A tryptophan on a surface loop is the landmark of this site, with several side chains of a nanobody binder gathered around it. It belongs to the target, a GCN5-related N-acetyltransferase (PatB, malY) from Nitrososphaerota. All structures and binding effects described here are computed, not measured.

Target sequence: MKIKQISFLDKDFSNIRDIRKIVFADEMGIPEHELFDKFDQESDHFIFVEQNNVIGSVRIRQVEDCIKLERMAIYEEFRWKNFGYDAISQIINYYKNKSFTKIILDSIYDIRNFYKKCGFVEVGKIFDRVNLPHIRMELSF

Starting nanobody: QLQLVESGGGLVQAGGSMRLSCAASRNIIYYTMGWHRQAPGKQRELVAKINNDDTDYADSVKGRFTISRDNTKNTVYLQMNSLKVEDTAVYYCAAVFNMIDFGYWGQGTQVTVSS

The predicted pose of the binder on its target:
């Protein structure tokens, strides 16, 4: 599996729109107005590609001297194959030499152990977002 | 963490029926729930899964097995009918969070189908 960077203005960004709609809206019941925001235009976007299939995507947004990992999703048929861990490992390697101090994210609390396996640590207290408990997590470069 | 506890396995004659249950320690609404099985010397294989109202089955069990869930009881079921000797395996409940490559496994329950 390999990550591939896609510009917001690229016609292939339709792959990312499809992934977010299917995973966040159709599966998770997250309202469609929560799926996209103005930060999409200024963020780095990656698709995950396995044997010519687009299997998932992630958004990486710069926040001060950090990068923030957002909108991580993998299609159902490609779960159970460690592709999520592989994707995060490649993202960490891509950014580790680019003068950022750390990667931050807000994990749905139920899946925080996925990010712990990737080397992230929990920071602060549980908070609610889109009616789901979340926890801030960080990985220092 | 989400804990999954299977029950209902045991010995059954070929042609018989059995119902497996998987009790989750909390709400399963955001999970794709599944049953997998592993026969001796074989790889673990998906038998059935349920995501919201969408069900899917391995070809070898279509028409004989039915997966269902009761979200008010945080429980998933596998109704197994017309059992065959080749259905003998350890059956595992699995939960995969709808979004990402991360999930939980139960301990497994043995199903043995005698001729």
């Amino acid at each position: 599996m390999k990550i591939k960077q896609i510009s917001f203005l690229d016609k292939d960004f339709s792959n990312i729109r499809d992934i977010r709609k299917i995973v966040f809206a159709d599966e998770m019941g997250i309202p469609e107005h929560e799926l996209f925001d103005k930060f999409d235009q200024e963020s780095d976007h990656f698709i995950f590609v396995e044997q010519n299939n687009v299997i998932g995507s992630v958004r990486i947004r710069q926040v001060e001297d950090c990068i923030k990992l957002e909108r991580m999703a993998i299609y159902e048929e490609f779960r159970w194959k460690n592709f999520g861990y592989d994707a995060i490992s490649q993202i960490i390697n891509y950014y580790k030499n680019k003068s950022f101090t750390k990667i931050i994210l807000d994990s749905i609390y139920d899946i925080r152990n996925f990010y712990k396996k990737c080397g992230f640590v929990e920071v602060g207290k549980i908070f609610d977002r889109v009616n789901l408990p979340h926890i801030r997590m960080e990985l220092s470069f | 963490q989400l804990q999954l506890v299977e029950s209902g396995g045991g010995l059954v004659q070929a042609g018989g029926s059995m119902r497996l249950s998987c009790a989750a320690s909390r709400n399963i609404i955001y999970y794709t729930m599944g049953w997998h099985r592993q026969a001796p010397g074989k790889q673990r294989e998906l038998v059935a899964k349920i995501n919201n109202d969408d069900t899917d089955y391995a070809d070898s069990v279509k028409g004989r097995f039915t997966i269902s869930r009761d979200n008010t009881k945080n429980t998933v079921y596998l109704q197994m009918n017309s059992l065959k000797v080749e259905d003998t395996a350890v059956y595992y409940c699995a939960a995969v969070f709808n979004m990402i490559d991360f999930g939980y496994w139960g301990q497994g329950t043995q199903v043995t189908v005698s001729s």

Numbering is sequential along each chain, not by an antibody scheme, which makes that tryptophan W80. Every substitution is in the binder, and each variant is built on and compared with the baseline, the best design so far.

## Variant 1

What do A95→I and M99→Y, both in CDR3, do together?

Result: The pair is predicted to be harmful. In the baseline, A95 only grazes target W80, while M99 nestles against target V23, F24 and I108 and forms a backbone-to-backbone hydrogen bond with I74. The variant has no reliable pose. Either bulkier side chain could crowd the interface.

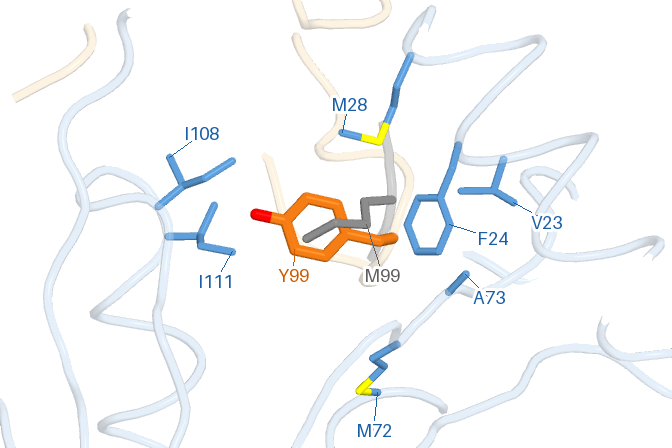
M99→Y, with the old side chain in gray, the new one in orange and target residues, including V23, F24 and I108, in blue. These views use one predicted model apiece and draw its polar contacts as dashes; some don't hold up in repeat predictions, and the text doesn't count them.

## Variant 2

How does I100→H in CDR3 fare?

Result: It is predicted to be harmful. I100 lies against target M72, I111 and F114, and with histidine the binder cannot be placed confidently. A polar ring probably suits these nonpolar neighbors poorly.

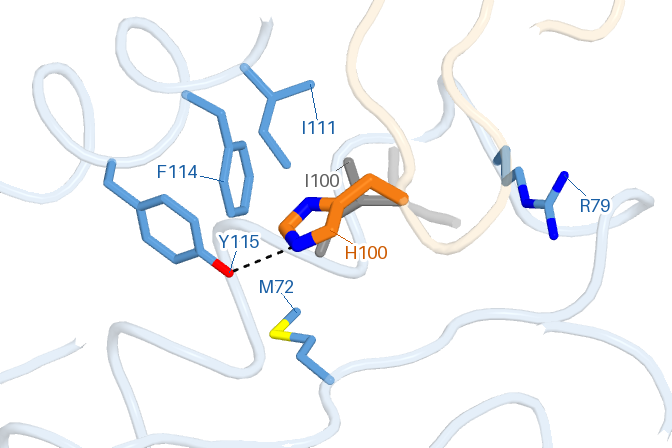
I100→H with target M72, I111 and F114.

## Variant 3

What follows from T32→V in CDR1 with Y104→V in CDR3?

Result: Together they are predicted to be harmful. T32 brushes target E76 and R79, and Y104 hydrogen-bonds to the backbone of target D110. Valine removes a hydroxyl at both positions and a ring at 104, but without a dependable pose the cause stays open.

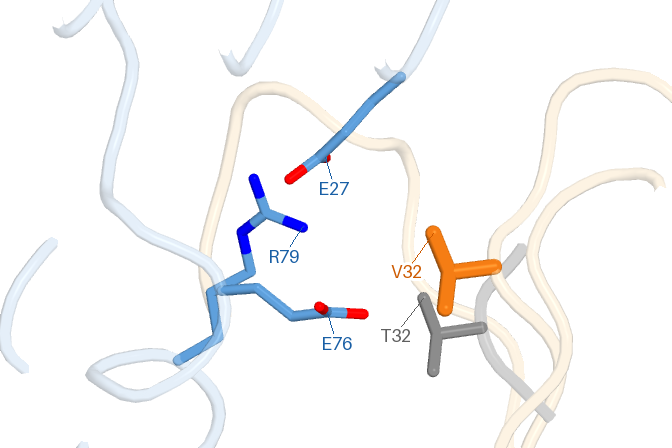
T32→V with target E27, E76 and R79.

## Variant 4

What about Y104→F alone?

Result: This is predicted to be harmless, ranking about level, and the baseline stays. F104 loses the hydrogen bond and only skims target W80 and D110, while binder N52 gains a bond to the backbone of target E27. The tyrosine hydroxyl seems dispensable, though the new bond may compensate.

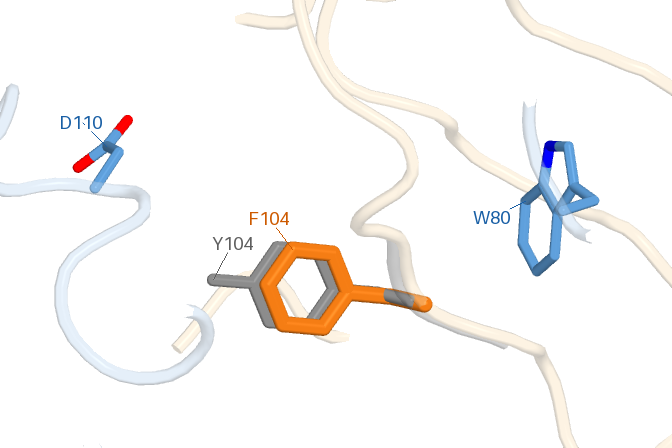
Y104→F with target W80 and D110.

## Variant 5

How do Y30→I in CDR1 and M99→F in CDR3 compare with the baseline?

Result: The combination is predicted to be harmful, and no trustworthy pose emerges. Y30 rests on target M28 and L132, which isoleucine may cover less well. As in variant 1, a rigid ring replaces the flexible M99 beside target V23, F24 and I108, but neither variant isolates that change.

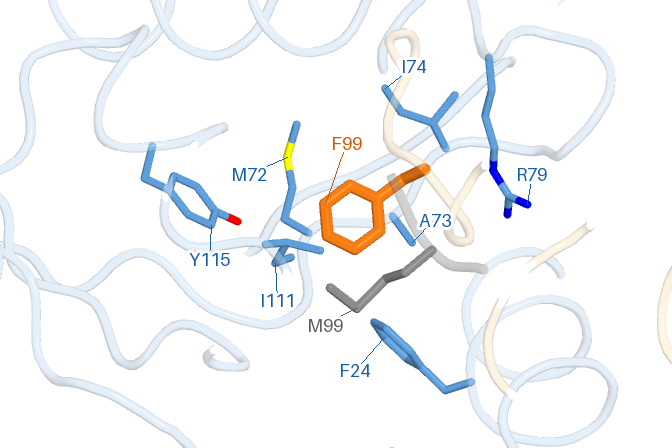
M99→F, laid onto the earlier design's pose, with target F24, M72 and I74.

## Variant 6

What is the effect of D54→R in CDR2?

Result: The substitution is predicted to be helpful and joins the baseline. D54 has no consistent target contact, whereas R54 forms a salt bridge with target E76. A long, positive side chain plausibly suits this acidic neighbor better than a short, negative one.

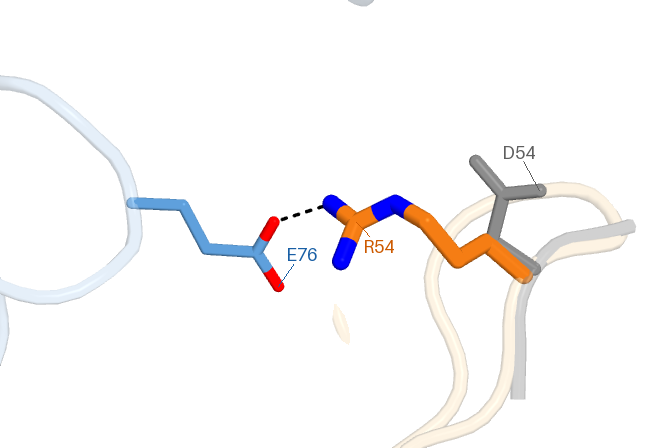
D54→R with target E76.

## Variant 7

What happens with F97→H in CDR3?

Result: It is predicted to be very harmful. F97 fits against target M28, I108, D110 and I111, a mostly nonpolar patch, and the variant finds no convincing pose. Histidine keeps a ring but is smaller and more polar, so hydrophobic surface is probably what matters here.

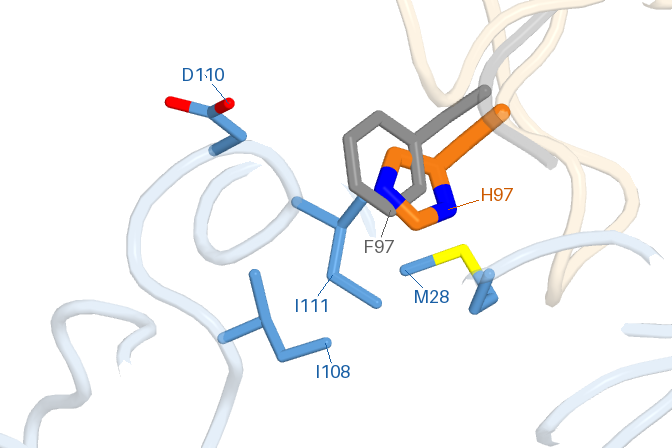
F97→H with target M28, I108, D110 and I111.

## Variant 8

How does the design respond to Y31→W in CDR1?

Result: Tryptophan is predicted to be helpful and is carried forward with R54. Y31 hydrogen-bonds to target D110 in the starting design but only grazes it in the current baseline, and W31 does no more. Binder F97 also loses its packing against D110. These contacts do not explain the gain.

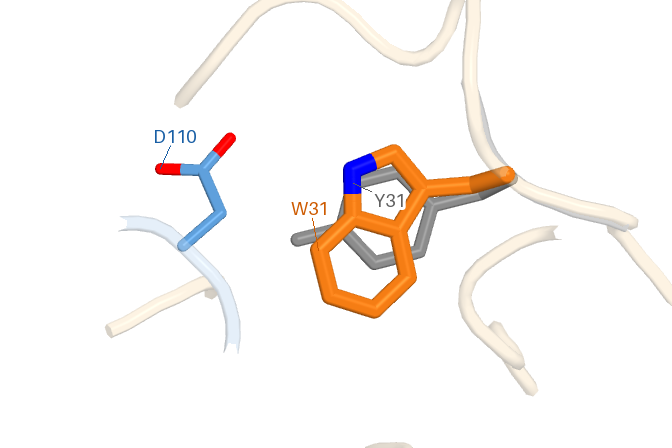
Y31→W with target D110.

## Variant 9

What does V96→A do in CDR3?

Result: The change is predicted to be very harmful. V96 leans on target R79 and W80, and the alanine variant cannot be placed reliably. The two lost methyl groups likely fill space against the tryptophan ring and the arginine's carbon chain.

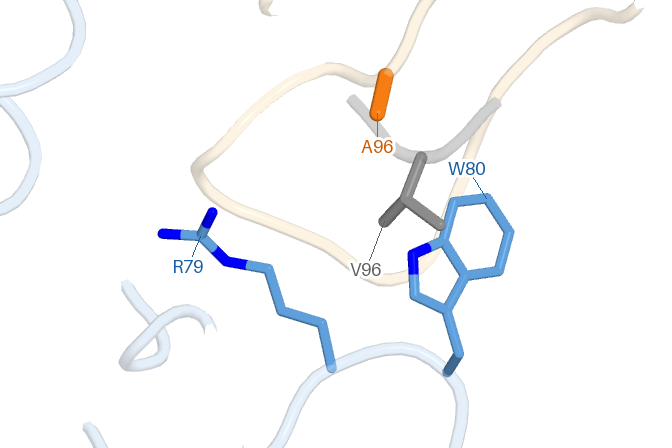
V96→A with target R79 and W80.

## Variant 10

Where does R54→G in CDR2 leave the design?

Result: Glycine is predicted to be very harmful. The salt bridge to target E76 disappears, and G54 makes no steady contact. Binder N51 also loses its hydrogen bonds to target E27 and E76 and its packing on E76. New bonds from binder N52 to the backbone of target E27 and M28, and packing of binder R26 on target D110, do not make up the difference. Glycine may loosen CDR2, costing more than the salt bridge alone.

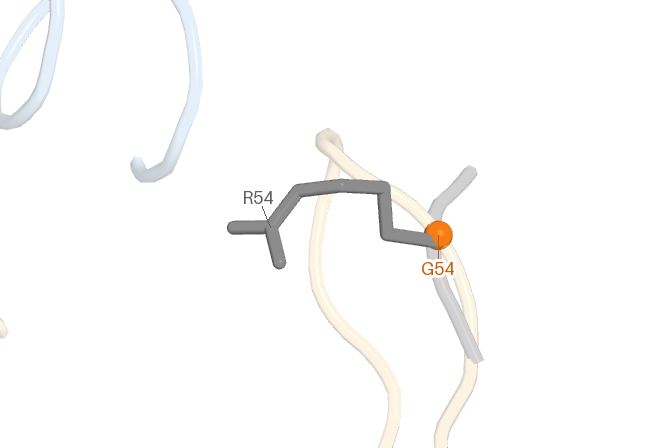
R54→G, with the old binder laid onto the new pose and no target residue near enough to draw.

## Variant 11

What comes of W31→N in CDR1 with D101→N in CDR3?

Result: The pair is predicted to be very harmful, leaving the pose uncertain. W31 has little target contact, but D101 sits against target R79, W80 and N82 and hydrogen-bonds to the backbone from W80 through F83. A carboxylate suits a run of backbone NH groups, and neutral asparagine probably serves less well. Losing W31 may also contribute.

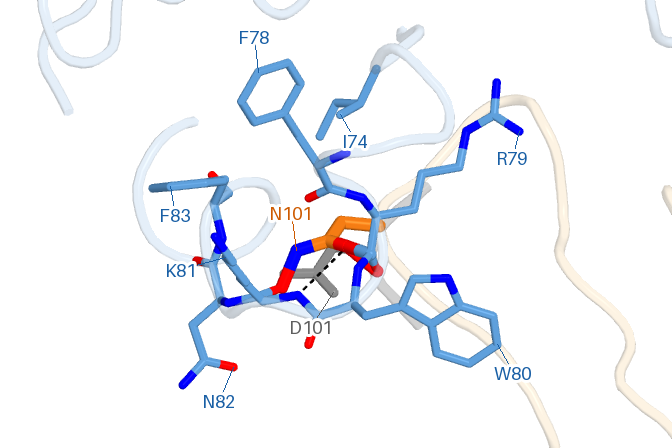
D101→N with target R79, W80, K81, N82 and F83.

## Variant 12

And W31→Y in CDR1 with M99→G in CDR3?

Result: These are predicted to be very harmful, with no reliable pose. Tyrosine undoes the gain of variant 8. Glycine removes the side chain that meets target V23, F24 and I108, and may unsettle the backbone bond to I74. Both substitutions probably count.

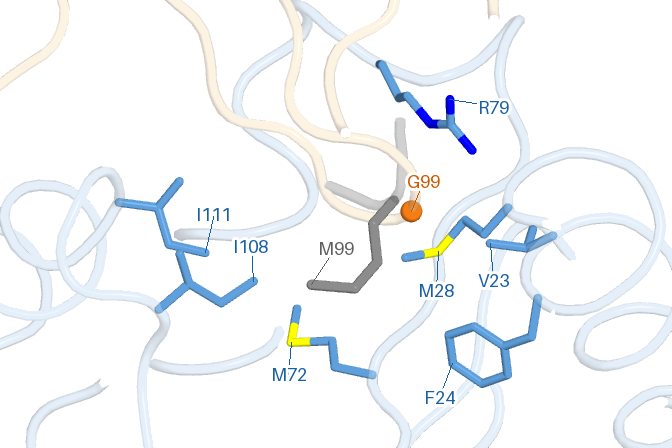
M99→G with target V23, F24 and I108.

## Variant 13

How do T32→H in CDR1 and I100→W in CDR3 fare?

Result: Together they are predicted to be very harmful. T32 lightly touches target E27, E76 and R79, while I100 already occupies the space by target M72, I111 and F114. Either larger ring may fail to fit, though the variant's pose is too uncertain to tell.

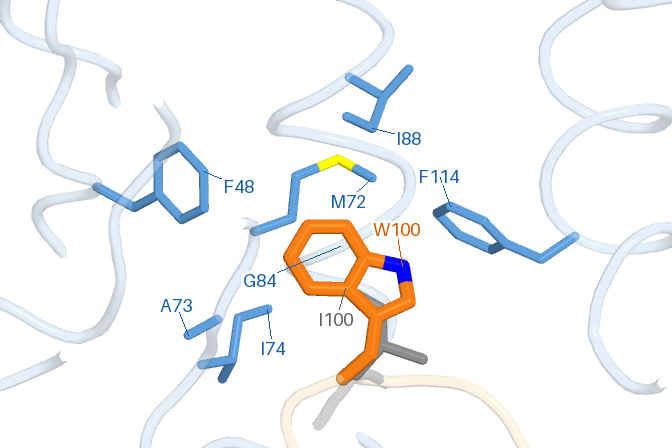
I100→W with target M72, I74 and F114.

## Variant 14

What is the effect of R26→Y in CDR1?

Result: It is predicted to be harmless, ranking about the same, so the baseline keeps R26. A salt bridge with target D110 gives way to packing on the same residue, suggesting that this position does not require a charge.

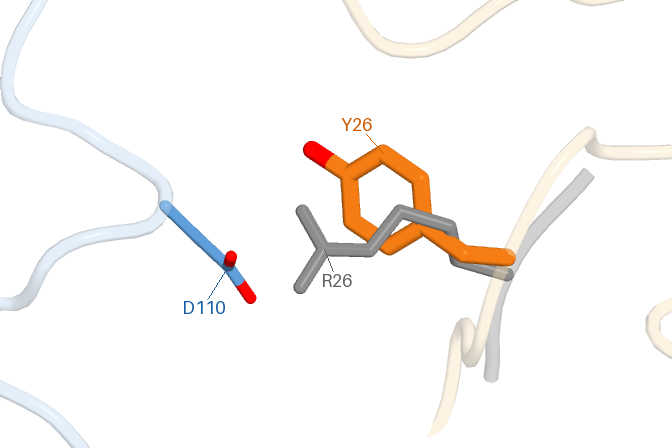
R26→Y with target D110.

## Variant 15

What do N98→D and G103→P do to CDR3?

Result: The combination is predicted to be very harmful and yields no dependable pose. N98 lies against target E27, where aspartate would bring like charges together. G103 only brushes target W80, but proline restricts the backbone and could reshape the loop. Either effect might be responsible.

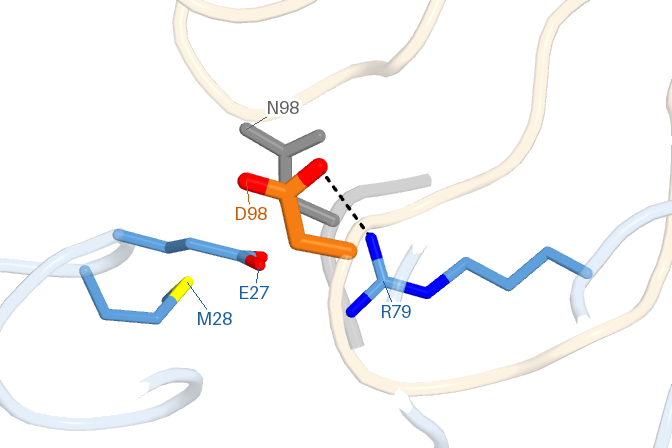
N98→D with target E27, M28 and R79.

## Variant 16

What about N98→Y with D101→Y in the same loop?

Result: This pair is predicted to be very harmful, and the binder cannot be confidently positioned. Tyrosine adds bulk where N98 meets target E27, and is unlikely to reproduce the bonds from D101 to the target's W80–F83 backbone. The two effects cannot be separated.

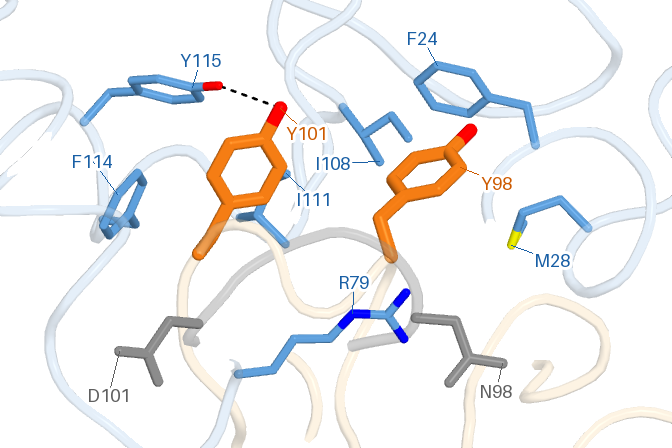
D101→Y and N98→Y with target F24, M28, R79 and F114.

## Variant 17

What follows from Y30→H in CDR1 with N51→L in CDR2?

Result: The pair is predicted to be helpful and enters the baseline. H30 keeps the tyrosine's contacts with target M28 and L132. L51 gives up hydrogen bonds to target E27 and E76 and packs against both, perhaps along their carbon chains. Binder K49 gains packing on E76, while binder R54 loses its salt bridge to it. Closer packing may outweigh the lost polar bonds, but neither substitution can be credited alone.

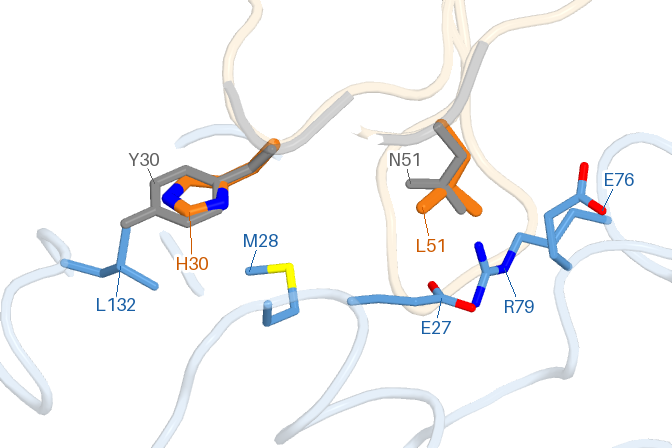
N51→L and Y30→H with target E27, M28, E76 and L132.

## The best design and what the target favors

The best design overall is variant 17, which carries Y30→H, Y31→W, N51→L and D54→R. It ranks far above the start, and its predicted interface is moderately confident.

Its sequence: QLQLVESGGGLVQAGGSMRLSCAASRNIIHWTMGWHRQAPGKQRELVAKILNDRTDYADSVKGRFTISRDNTKNTVYLQMNSLKVEDTAVYYCAAVFNMIDFGYWGQGTQVTVSS

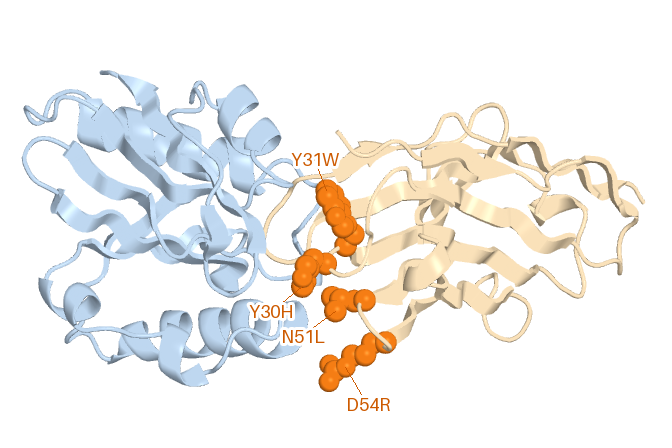
The whole final complex, with the target in pale blue, the binder in pale orange and side chains that differ from the start as orange spheres.

The predictions favor an interface carried by a largely hydrophobic CDR3. Single substitutions support a branched V96 against target R79 and W80, a nonpolar ring at F97 against target M28, I108 and I111, and an aliphatic I100 against target M72, I111 and F114. Paired substitutions suggest, less firmly, a flexible M99 beside target V23 and F24 and a small, acidic D101 at the target's W80–F83 backbone. Binder F102 and W105 add packing but are untested.

Around this core, the predictions favor tryptophan at binder position 31, histidine at 30 together with leucine at 51, and arginine at 54, even though its salt bridge does not persist. Positions 26 and 104 tolerate tyrosine and phenylalanine, respectively. The clearest things to avoid are histidine at 97 or 100, alanine at 96 and glycine at 54. On the paired evidence, the predictions also disfavor rings or glycine at 99, and replacing N98 or D101.